A histidine juts from a loop at one edge of this site on a bacterial DUF1508 domain-containing protein, next to strands bearing polar and hydrophobic side chains. The binder is an antibody Fv.

Target: MSAKYEIFRSGHNSQYYFRLKAGNGEIILQSEGYQSKAGAQNGVGSVRQNSPYDHLYDRKTSSNGTPYFVLNATNGQIIGASQMYSSTSARDTGISSVKANGPTAPTVDLT

Starting Fv: VH: QVQLQQPGTDLVKPGASVKLSCKASGYTYTFAQVHWVKQRPGQGLEWIGNIYLNKDKKNQNEKFKNKATLTVDKSSSTAYMHLSSLTSEDSAVYYCAIYEDDKGYWGQGTTLTVSS VL: DIVMTQSQKFMSTSVGDRVSVTCKASQNVGNNVAWYQQKPGQSPKALIYSASKRQSGVPDRFTGSGSGTDFTLTISDVQSEDLTEYFCEQYKSTPRTFGGGTKLEIK

This is the structural model for those sequences.
């Protein structure tokens, strides 16, 4: 299967979200909640624009000691976050996947 | 596993203020939010508001706008709710909750008693 | 605010029976409804989200149904531990709002 963005609604609030899936189906980037579908769509556009640039990724460690990352827009807003990874190597592979797929992956509307 | 730790009880006088805490652990979603819910004895549940653990964003029920102030200490993953100008109407159990992976996780609640 | 109404405060049932708890929204909430169980002295336990989806670890005897304004929590083969209180919640609109609760008690 090919990489894709999915726009969907949460099962515990009425907000809109997006996620980026790699070709293997792994979720490599997740959004916060948006009040509208248009907001989520604009968020996808922001990821396309910002995902190529390494300096926009912050490499982080959770309170449980697990590696993850966030992607920022140029205005400093966090526009997406990864899942938790088992190692920094897996996290860095995840960053490379977002860089590769973020600019061009098609969007699927699941709402 | 998501866990939320709340103190069990607090006893305060009318007119005072109190700061209730909710320490979150085990969550994995970067945009996790803590929700606050009030339950008076024999009455239903009321949503007070929510606050993000990792960014400066909150939403609040207009009913509680002048009663409750939500804050967070990001470094300790602890959400706080400050209740002011306490009256007997504020005596209740106050729960915090997180929703992650379409599941709800609730703290055990803090029982607040406001007595003259 | 959207009002969630559970018209029956108390319902009598027996172990082994099938019982349905109802909840009505004052306006269309789609499927943005959750159901909770609350035992005395305990916090609410989430059972159902999105009107009909069971949270993991919740027994199959708990079933949610409905959409729009009318929602039902059905408990098949009622167990003694199920004789407690149930709440619905809408989360379509802010503020999130809860029903007043329905207590199941022994017949």
């Amino acid at each position: 299967m090919s990489a894709k963005y999915e726009i969907f609604r949460s099962g515990h609030n009425s907000q809109y979200y997006f996620r980026l899936k790699a070709g293997n189906g792994e979720i490599i980037l997740q959004s916060e909640g948006y009040q509208s579908k248009a907001g989520a769509q604009n968020g996808v556009g922001s990821v396309r624009q910002n995902s190529p640039y390494d300096h926009l990724y912050d490499r982080k460690t959770s309170s449980n000691g697990t590696p993850y990352f966030v992607l920022n827009a140029t205005n400093g807003q966090i526009i997406g976050a990864s899942q938790m990874y088992s190692s920094t190597s897996a996290r860095d592979t995840g960053i490379s996947s977002v860089k590769a797929n973020g600019p061009t992956a098609p969007t699927v509307d699941l709402t | 596993q998501v866990q939320l730790q709340q103190p069990g009880t607090d006893l305060v006088k009318p007119g005072a203020s109190v700061k209730l805490s909710c320490k979150a652990s085990g969550y994995t979603y970067t945009f996790a939010q803590v929700h606050w819910v009030k339950q008076r004895p024999g009455q239903g549940l009321e949503w007070i508001g929510n606050i993000y653990l990792n960014k400066d964003k909150k939403n609040q029920n207009e009913k509680f706008k002048n009663k409750a102030t939500l804050t967070v200490d990001k470094s300790s993953s602890t959400a706080y709710m400050h209740l002011s100008s306490l009256t007997s109407e504020d005596s209740a159990v106050y729960y915090c909750a997180i929703y992650e992976d379409d599941k709800g996780y609730w703290g055990q609640g803090t029982t607040l008693t406001v007595s003259s | 605010d959207i009002v969630m109404t559970q018209s029956q405060k108390f319902m009598s049932t027996s172990v082994g029976d099938r019982v349905s708890v109802t909840c009505k929204a004052s306006q269309n909430v789609g499927n943005n409804v959750a159901w909770y169980q609350q035992k005395p002295g305990q916090s609410p336990k989430a059972l159902i989200y999105s009107a009909s989806k069971r949270q993991s670890g919740v027994p199959d005897r708990f079933t949610g149904s409905g959409s729009g304004t009318d929602f039902t929590l059905t408990i098949s083969d009622v167990q003694s531990e199920d004789l407690t209180e149930y709440f619905c919640e809408q989360y379509k609109s802010t503020p999130r709002t809860f029903g007043g609760g329905t207590k199941l008690e022994i017949k």

All structures and binding effects here are computed estimates, and none has been tested experimentally. Numbering runs sequentially along each chain rather than following an antibody scheme.

## Design 1: light-chain 92 and 96

Light-chain K92Y and R96L, both in CDR-L3, rank lower than the starting Fv. Originally, the K92 backbone hydrogen-bonds to target S14, and R96 to the backbone of target H12. Leucine cannot supply that side-chain bond, which may matter, but the variant has no reliable pose to inspect.

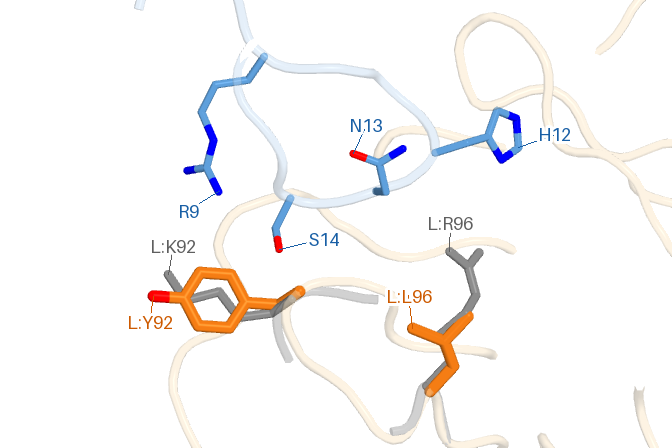
Light-chain K92Y and R96L overlaid on the earlier pose near target H12 and S14, with old side chains gray, new ones orange and target residues blue. Dashes in these pictures mark polar contacts in a single prediction; the text goes by what most predictions agree on, which may be fewer bonds.

## Design 2: heavy-chain 31 and 54

The calculation favors heavy-chain F31L with N54L, making this the running best. In CDR-H1, L31 keeps the phenylalanine's packing against target S31, E32, G80 and A81, giving up I78. In CDR-H2, L54 meets the ring of target Y68, where asparagine had no steady contact. Heavy-chain Q33 also gains a hydrogen bond to target Y17. Either leucine could be responsible for the gain.

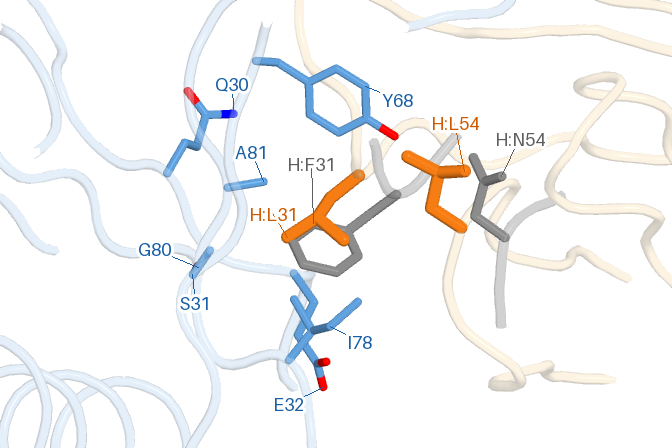
Heavy-chain F31L and N54L with target S31, E32, Y68 and A81.

## Design 3: heavy-chain 30 and 31

Heavy-chain T30K plus L31S is expected to hurt badly. T30 rests against target Y68 and M84, with L31 packed nearby. No dependable pose emerges, but a charge and a small hydroxyl are plausibly poor replacements for that packing.

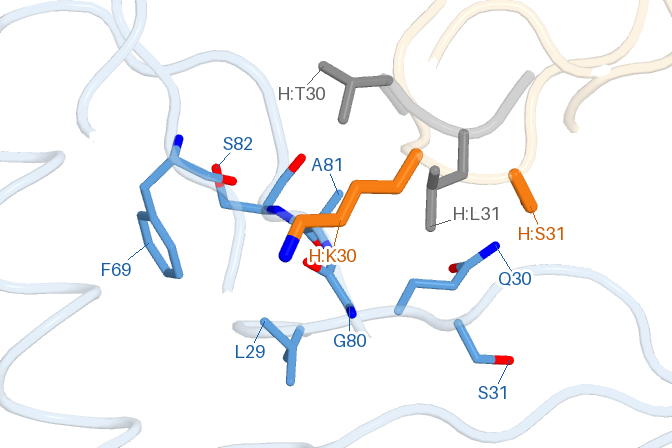
Heavy-chain T30K and L31S overlaid on the earlier pose near target S31, G80 and A81.

## Design 4: heavy-chain 54 and 102

With heavy-chain L54K and D102G, the design ranks far lower. Lysine replaces the leucine against target Y68, while glycine replaces a CDR-H3 aspartate that only grazes target G11 and H12. Lost hydrophobic contact or a looser loop might contribute, though the pose is too uncertain to tell.

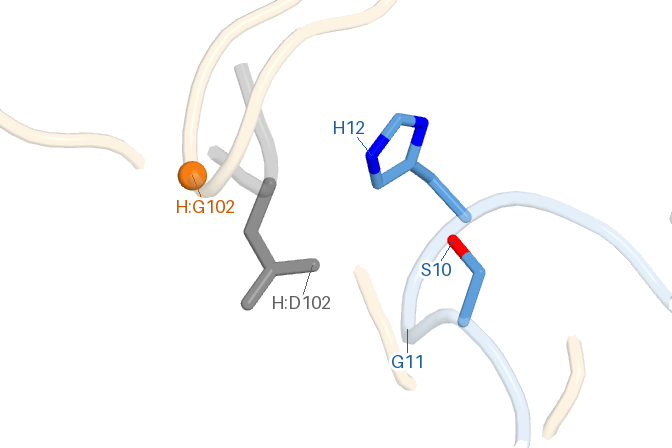
Heavy-chain D102G overlaid on the earlier pose beside target G11 and H12.

## Design 5: heavy-chain 50, 99 and 102

Heavy-chain N50R, Y99T and D102Y are together strongly disfavored by the calculation, and their placement is unresolved. Of the old residues, only Y99 makes a firm contact, against target H12. Threonine removes that aromatic surface, and the other two substitutions add bulk that may not fit.

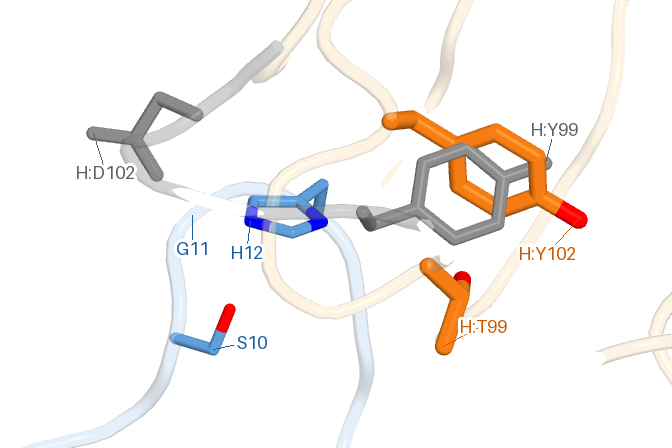
Heavy-chain Y99T and D102Y overlaid on the earlier pose near target G11 and H12.

## Design 6: heavy-chain 59 and light-chain 96

Heavy-chain N59I with light-chain R96Q is far superior by the score and becomes the running best. I59 packs against target N13 and Q15, whereas asparagine only brushed the surface. Q96 keeps the hydrogen bond to the target H12 backbone and adds packing on that residue, as does heavy-chain H35. A shorter, neutral donor may let the histidine settle closer, though I59 could equally explain the gain.

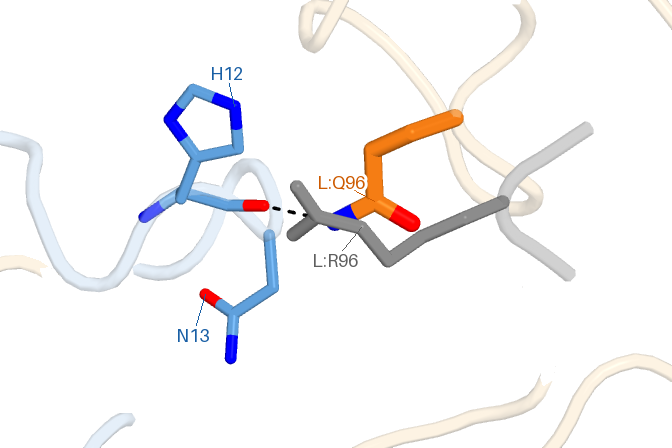
Light-chain R96Q beside target H12 and N13.

## Design 7: heavy-chain 30 and 102, light-chain 95

Heavy-chain T30I and D102H, together with light-chain P95T, are expected to help, and all are carried forward. I30 trades threonine's hydrogen bond to the target S82 backbone for packing on A81, while retaining Y68 and M84. Isoleucine seems well matched to this nonpolar patch. Heavy-chain K55 also gains a bond to the target I78 backbone. Neither H102 nor T95 makes steady contact, although indirect effects remain possible.

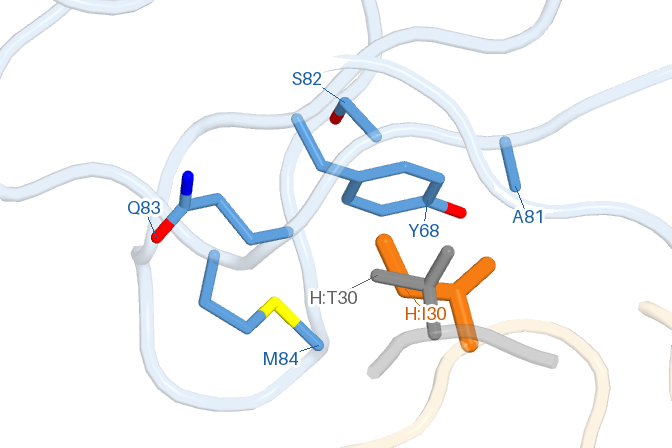
Heavy-chain T30I among target Y68, A81, S82 and M84.

## Design 8: heavy-chain 54 and light-chain 91

Heavy-chain L54I and light-chain Y91R rank below the running best. Position 54 is now marginal with either side chain. R91 still packs on target H12 and adds hydrogen bonds to it and the G11 backbone, but light-chain E89 loses its hold on H12. The new bonds may simply displace better ones.

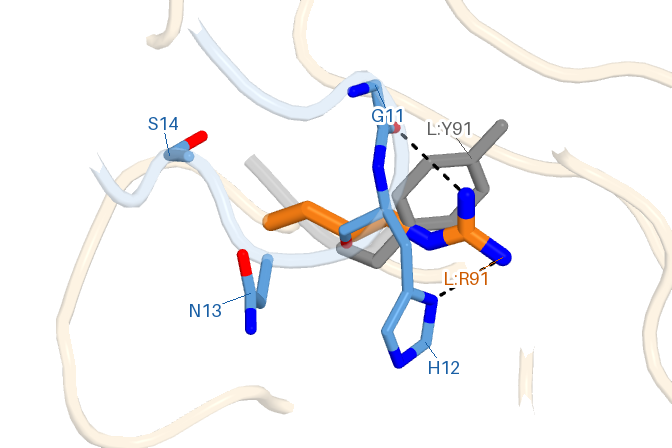
Light-chain Y91R along target G11, H12, N13 and S14.

## Design 9: heavy-chain 29 and 57, light-chain 96

Combining heavy-chain Y29S and K57I with light-chain Q96R is expected to hurt severely. This removes the tyrosine on target Q30, a salt bridge to target E32, and the glutamine touching target H12 and N13. Without a trustworthy pose, these losses cannot be weighed separately.

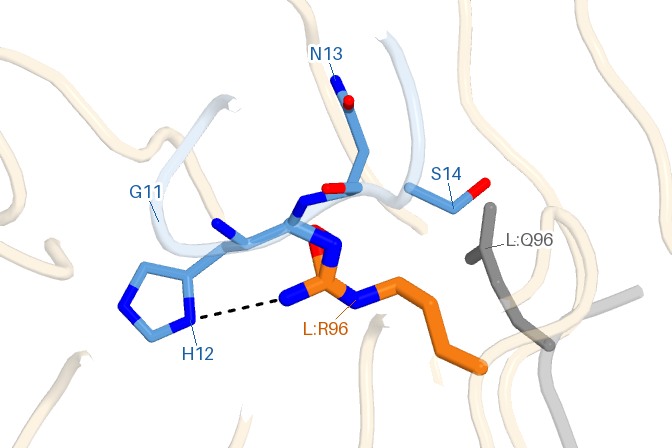
Light-chain Q96R overlaid on the earlier pose near target H12 and N13.

## Design 10: heavy-chain 30 and 99, light-chain 91

The calculation disfavors heavy-chain I30P and Y99Q with light-chain Y91W. P30 extends its packing to target S82 and Q83, Q99 adds a hydrogen bond to target H12, and W91 spreads across target G11 to N13. Meanwhile, heavy-chain Y29 and K55 lose their bonds to the target backbone, which may outweigh the broader coverage.

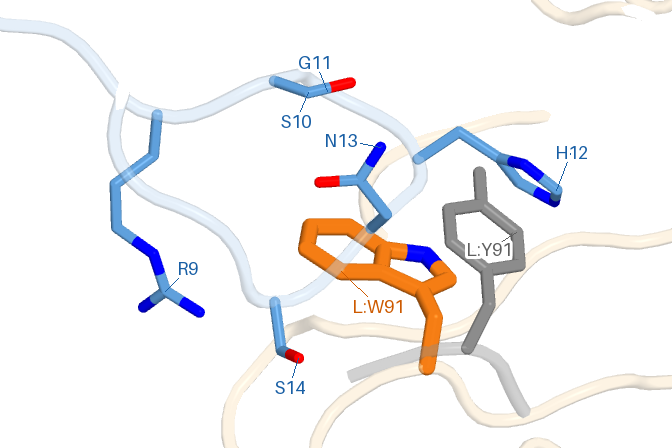
Light-chain Y91W against target G11, H12, N13 and S14.

## Design 11: heavy-chain 31 and 52

Heavy-chain L31V with Y52K proves far inferior by the score. L31 and Y52 both pack on target E32, and Y52 hydrogen-bonds to the target G33 backbone. Lysine might seem a natural partner for glutamate, but no convincing pose forms. Perhaps it cannot replace the ring, or valine lacks leucine's reach.

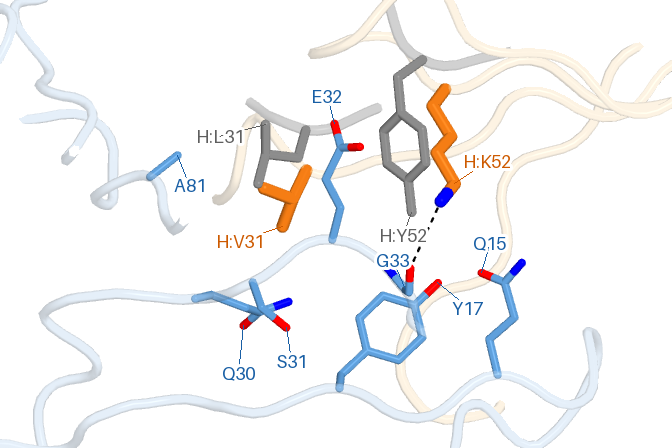
Heavy-chain L31V and Y52K overlaid on the earlier pose around target S31, E32 and G33.

## Design 12: heavy-chain 57 and light-chain 96

Heavy-chain K57T and light-chain Q96E rank much lower. T57 loses the lysine's salt bridge to target E32 and its bond to the G33 backbone. E96 only skims target H12 and drops the bond to N13. Glutamate has glutamine's shape but lacks its donor group, so both substitutions probably cost useful polar contacts.

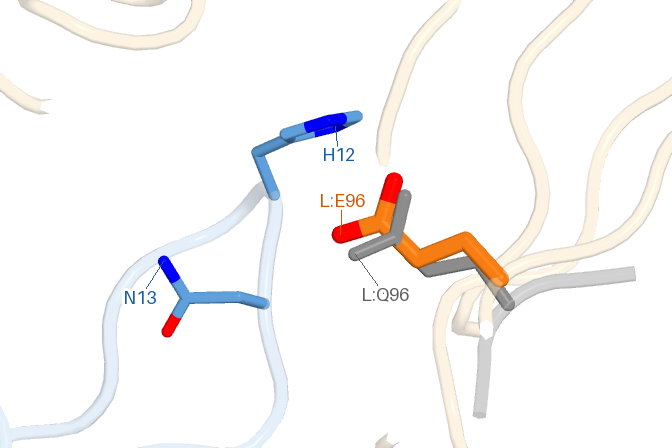
Light-chain Q96E next to target H12 and N13.

## Design 13: heavy-chain 29 and 31

For heavy-chain Y29Q plus L31I, the calculation is strongly unfavorable. Y29 normally lies against target Q30 and hydrogen-bonds to the S31 backbone. Glutamine lacks its ring, and isoleucine branches closer to the backbone than leucine. Either might disturb CDR-H1, though the pose is unreliable.

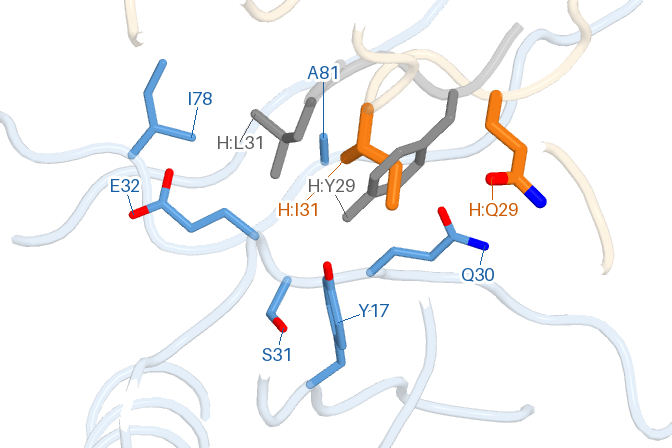
Heavy-chain Y29Q and L31I overlaid on the earlier pose near target Q30, S31 and E32.

## Design 14: heavy-chain 29 and 31, light-chain 89

Heavy-chain Y29L and L31G with light-chain E89Q are expected to do considerable harm. Position 29 loses its hydroxyl, position 31 its whole side chain, and position 89 the carboxylate that hydrogen-bonds to target H12. No credible pose is available to show which matters most.

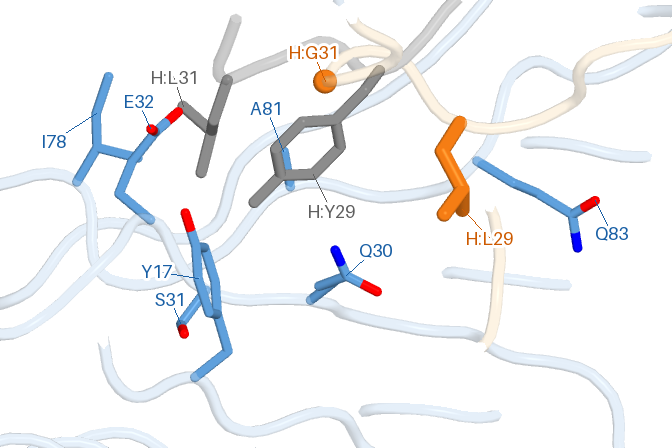
Heavy-chain Y29L and L31G overlaid on the earlier pose near target Q30, S31 and A81.

## Design 15: heavy-chain 55 and 99

By the score, heavy-chain K55D with Y99F is inferior. F99 preserves the packing on target H12. D55 touches target I78 but replaces the salt bridge to E32 with neighboring negative charges, making repulsion the likelier explanation.

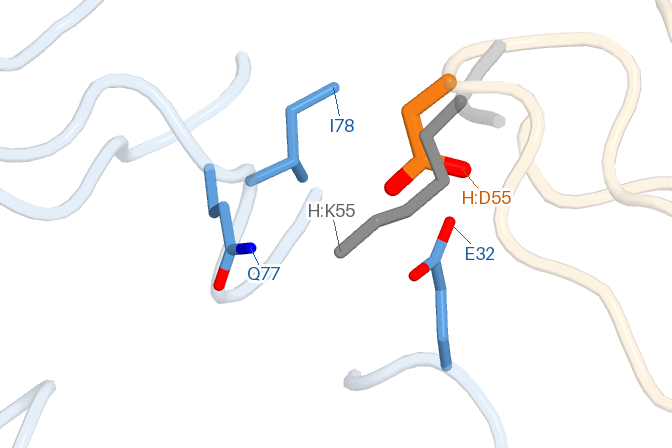
Heavy-chain K55D near target E32 and I78.

## Design 16: heavy-chain 52 and light-chain 94

Heavy-chain Y52V paired with light-chain T94V ranks far below the running best. V52 loses both the packing on target E32 and the bond to the G33 backbone, presumably being too short and having no hydroxyl. V94 stays near target N13 but loses threonine's backbone-mediated hydrogen bond.

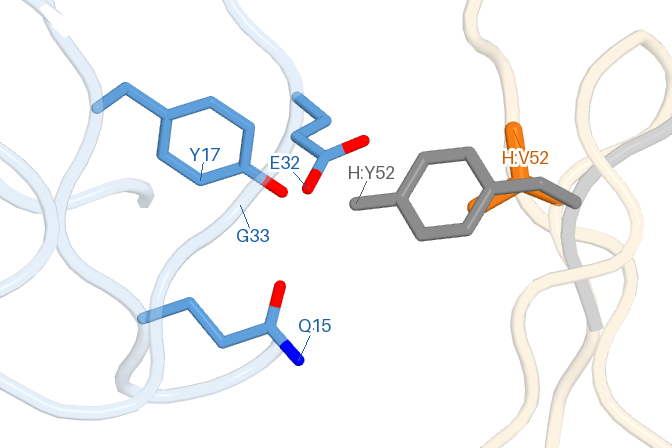
Heavy-chain Y52V beside target E32 and G33.

## Design 17: heavy-chain 52 and 59, light-chain 96

Heavy-chain Y52N and I59N with light-chain Q96Y are heavily disfavored by the calculation. N52 hardly reaches target E32, and position 59 is peripheral with either residue. Y96 packs on target N13 but gives up glutamine's hydrogen bond and H12 contact. The changes at 52 and 96 are the more plausible causes.

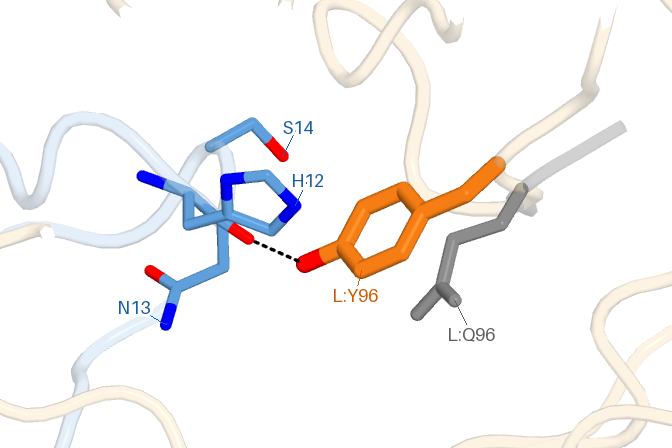
Light-chain Q96Y near target H12, N13 and S14.

## What the target wants

The overall best is design 7, which ranks far above the start and has a confidently predicted interface. It carries heavy-chain T30I, F31L, N54L, N59I and D102H, plus light-chain P95T and R96Q.

Final Fv: VH: QVQLQQPGTDLVKPGASVKLSCKASGYTYILAQVHWVKQRPGQGLEWIGNIYLLKDKKIQNEKFKNKATLTVDKSSSTAYMHLSSLTSEDSAVYYCAIYEDHKGYWGQGTTLTVSS VL: DIVMTQSQKFMSTSVGDRVSVTCKASQNVGNNVAWYQQKPGQSPKALIYSASKRQSGVPDRFTGSGSGTDFTLTISDVQSEDLTEYFCEQYKSTTQTFGGGTKLEIK

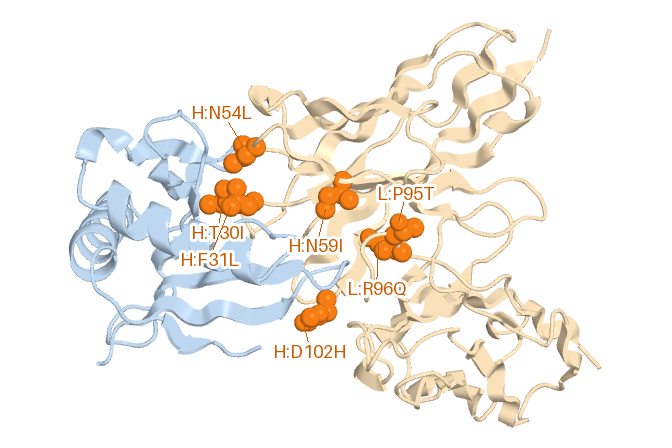
The final complex, with the target pale blue, the binder pale orange and side chains differing from the start shown as orange spheres.

Substitutions always come in groups here, so preferences at single positions are inferences. Around target H12 and N13, the predictions favor tyrosines at heavy-chain 99 and light-chain 91, a carboxylate at light-chain 89, and a neutral amide at light-chain 96.

Around target E32, they favor lysines at heavy-chain 55 and 57 for salt bridges, with Y52 supplying packing and a bond to the target backbone. Along the adjoining surface, they favor heavy-chain Y29 on target Q30, I30 on target Y68, A81 and M84, and L31 on target S31, E32 and A81.

The predictions argue against negative charge beside target E32, against replacing heavy-chain Y29 or Y52 with non-aromatic residues, and against small or beta-branched side chains at heavy-chain 31. They also discourage adding contacts that displace the existing hydrogen bonds.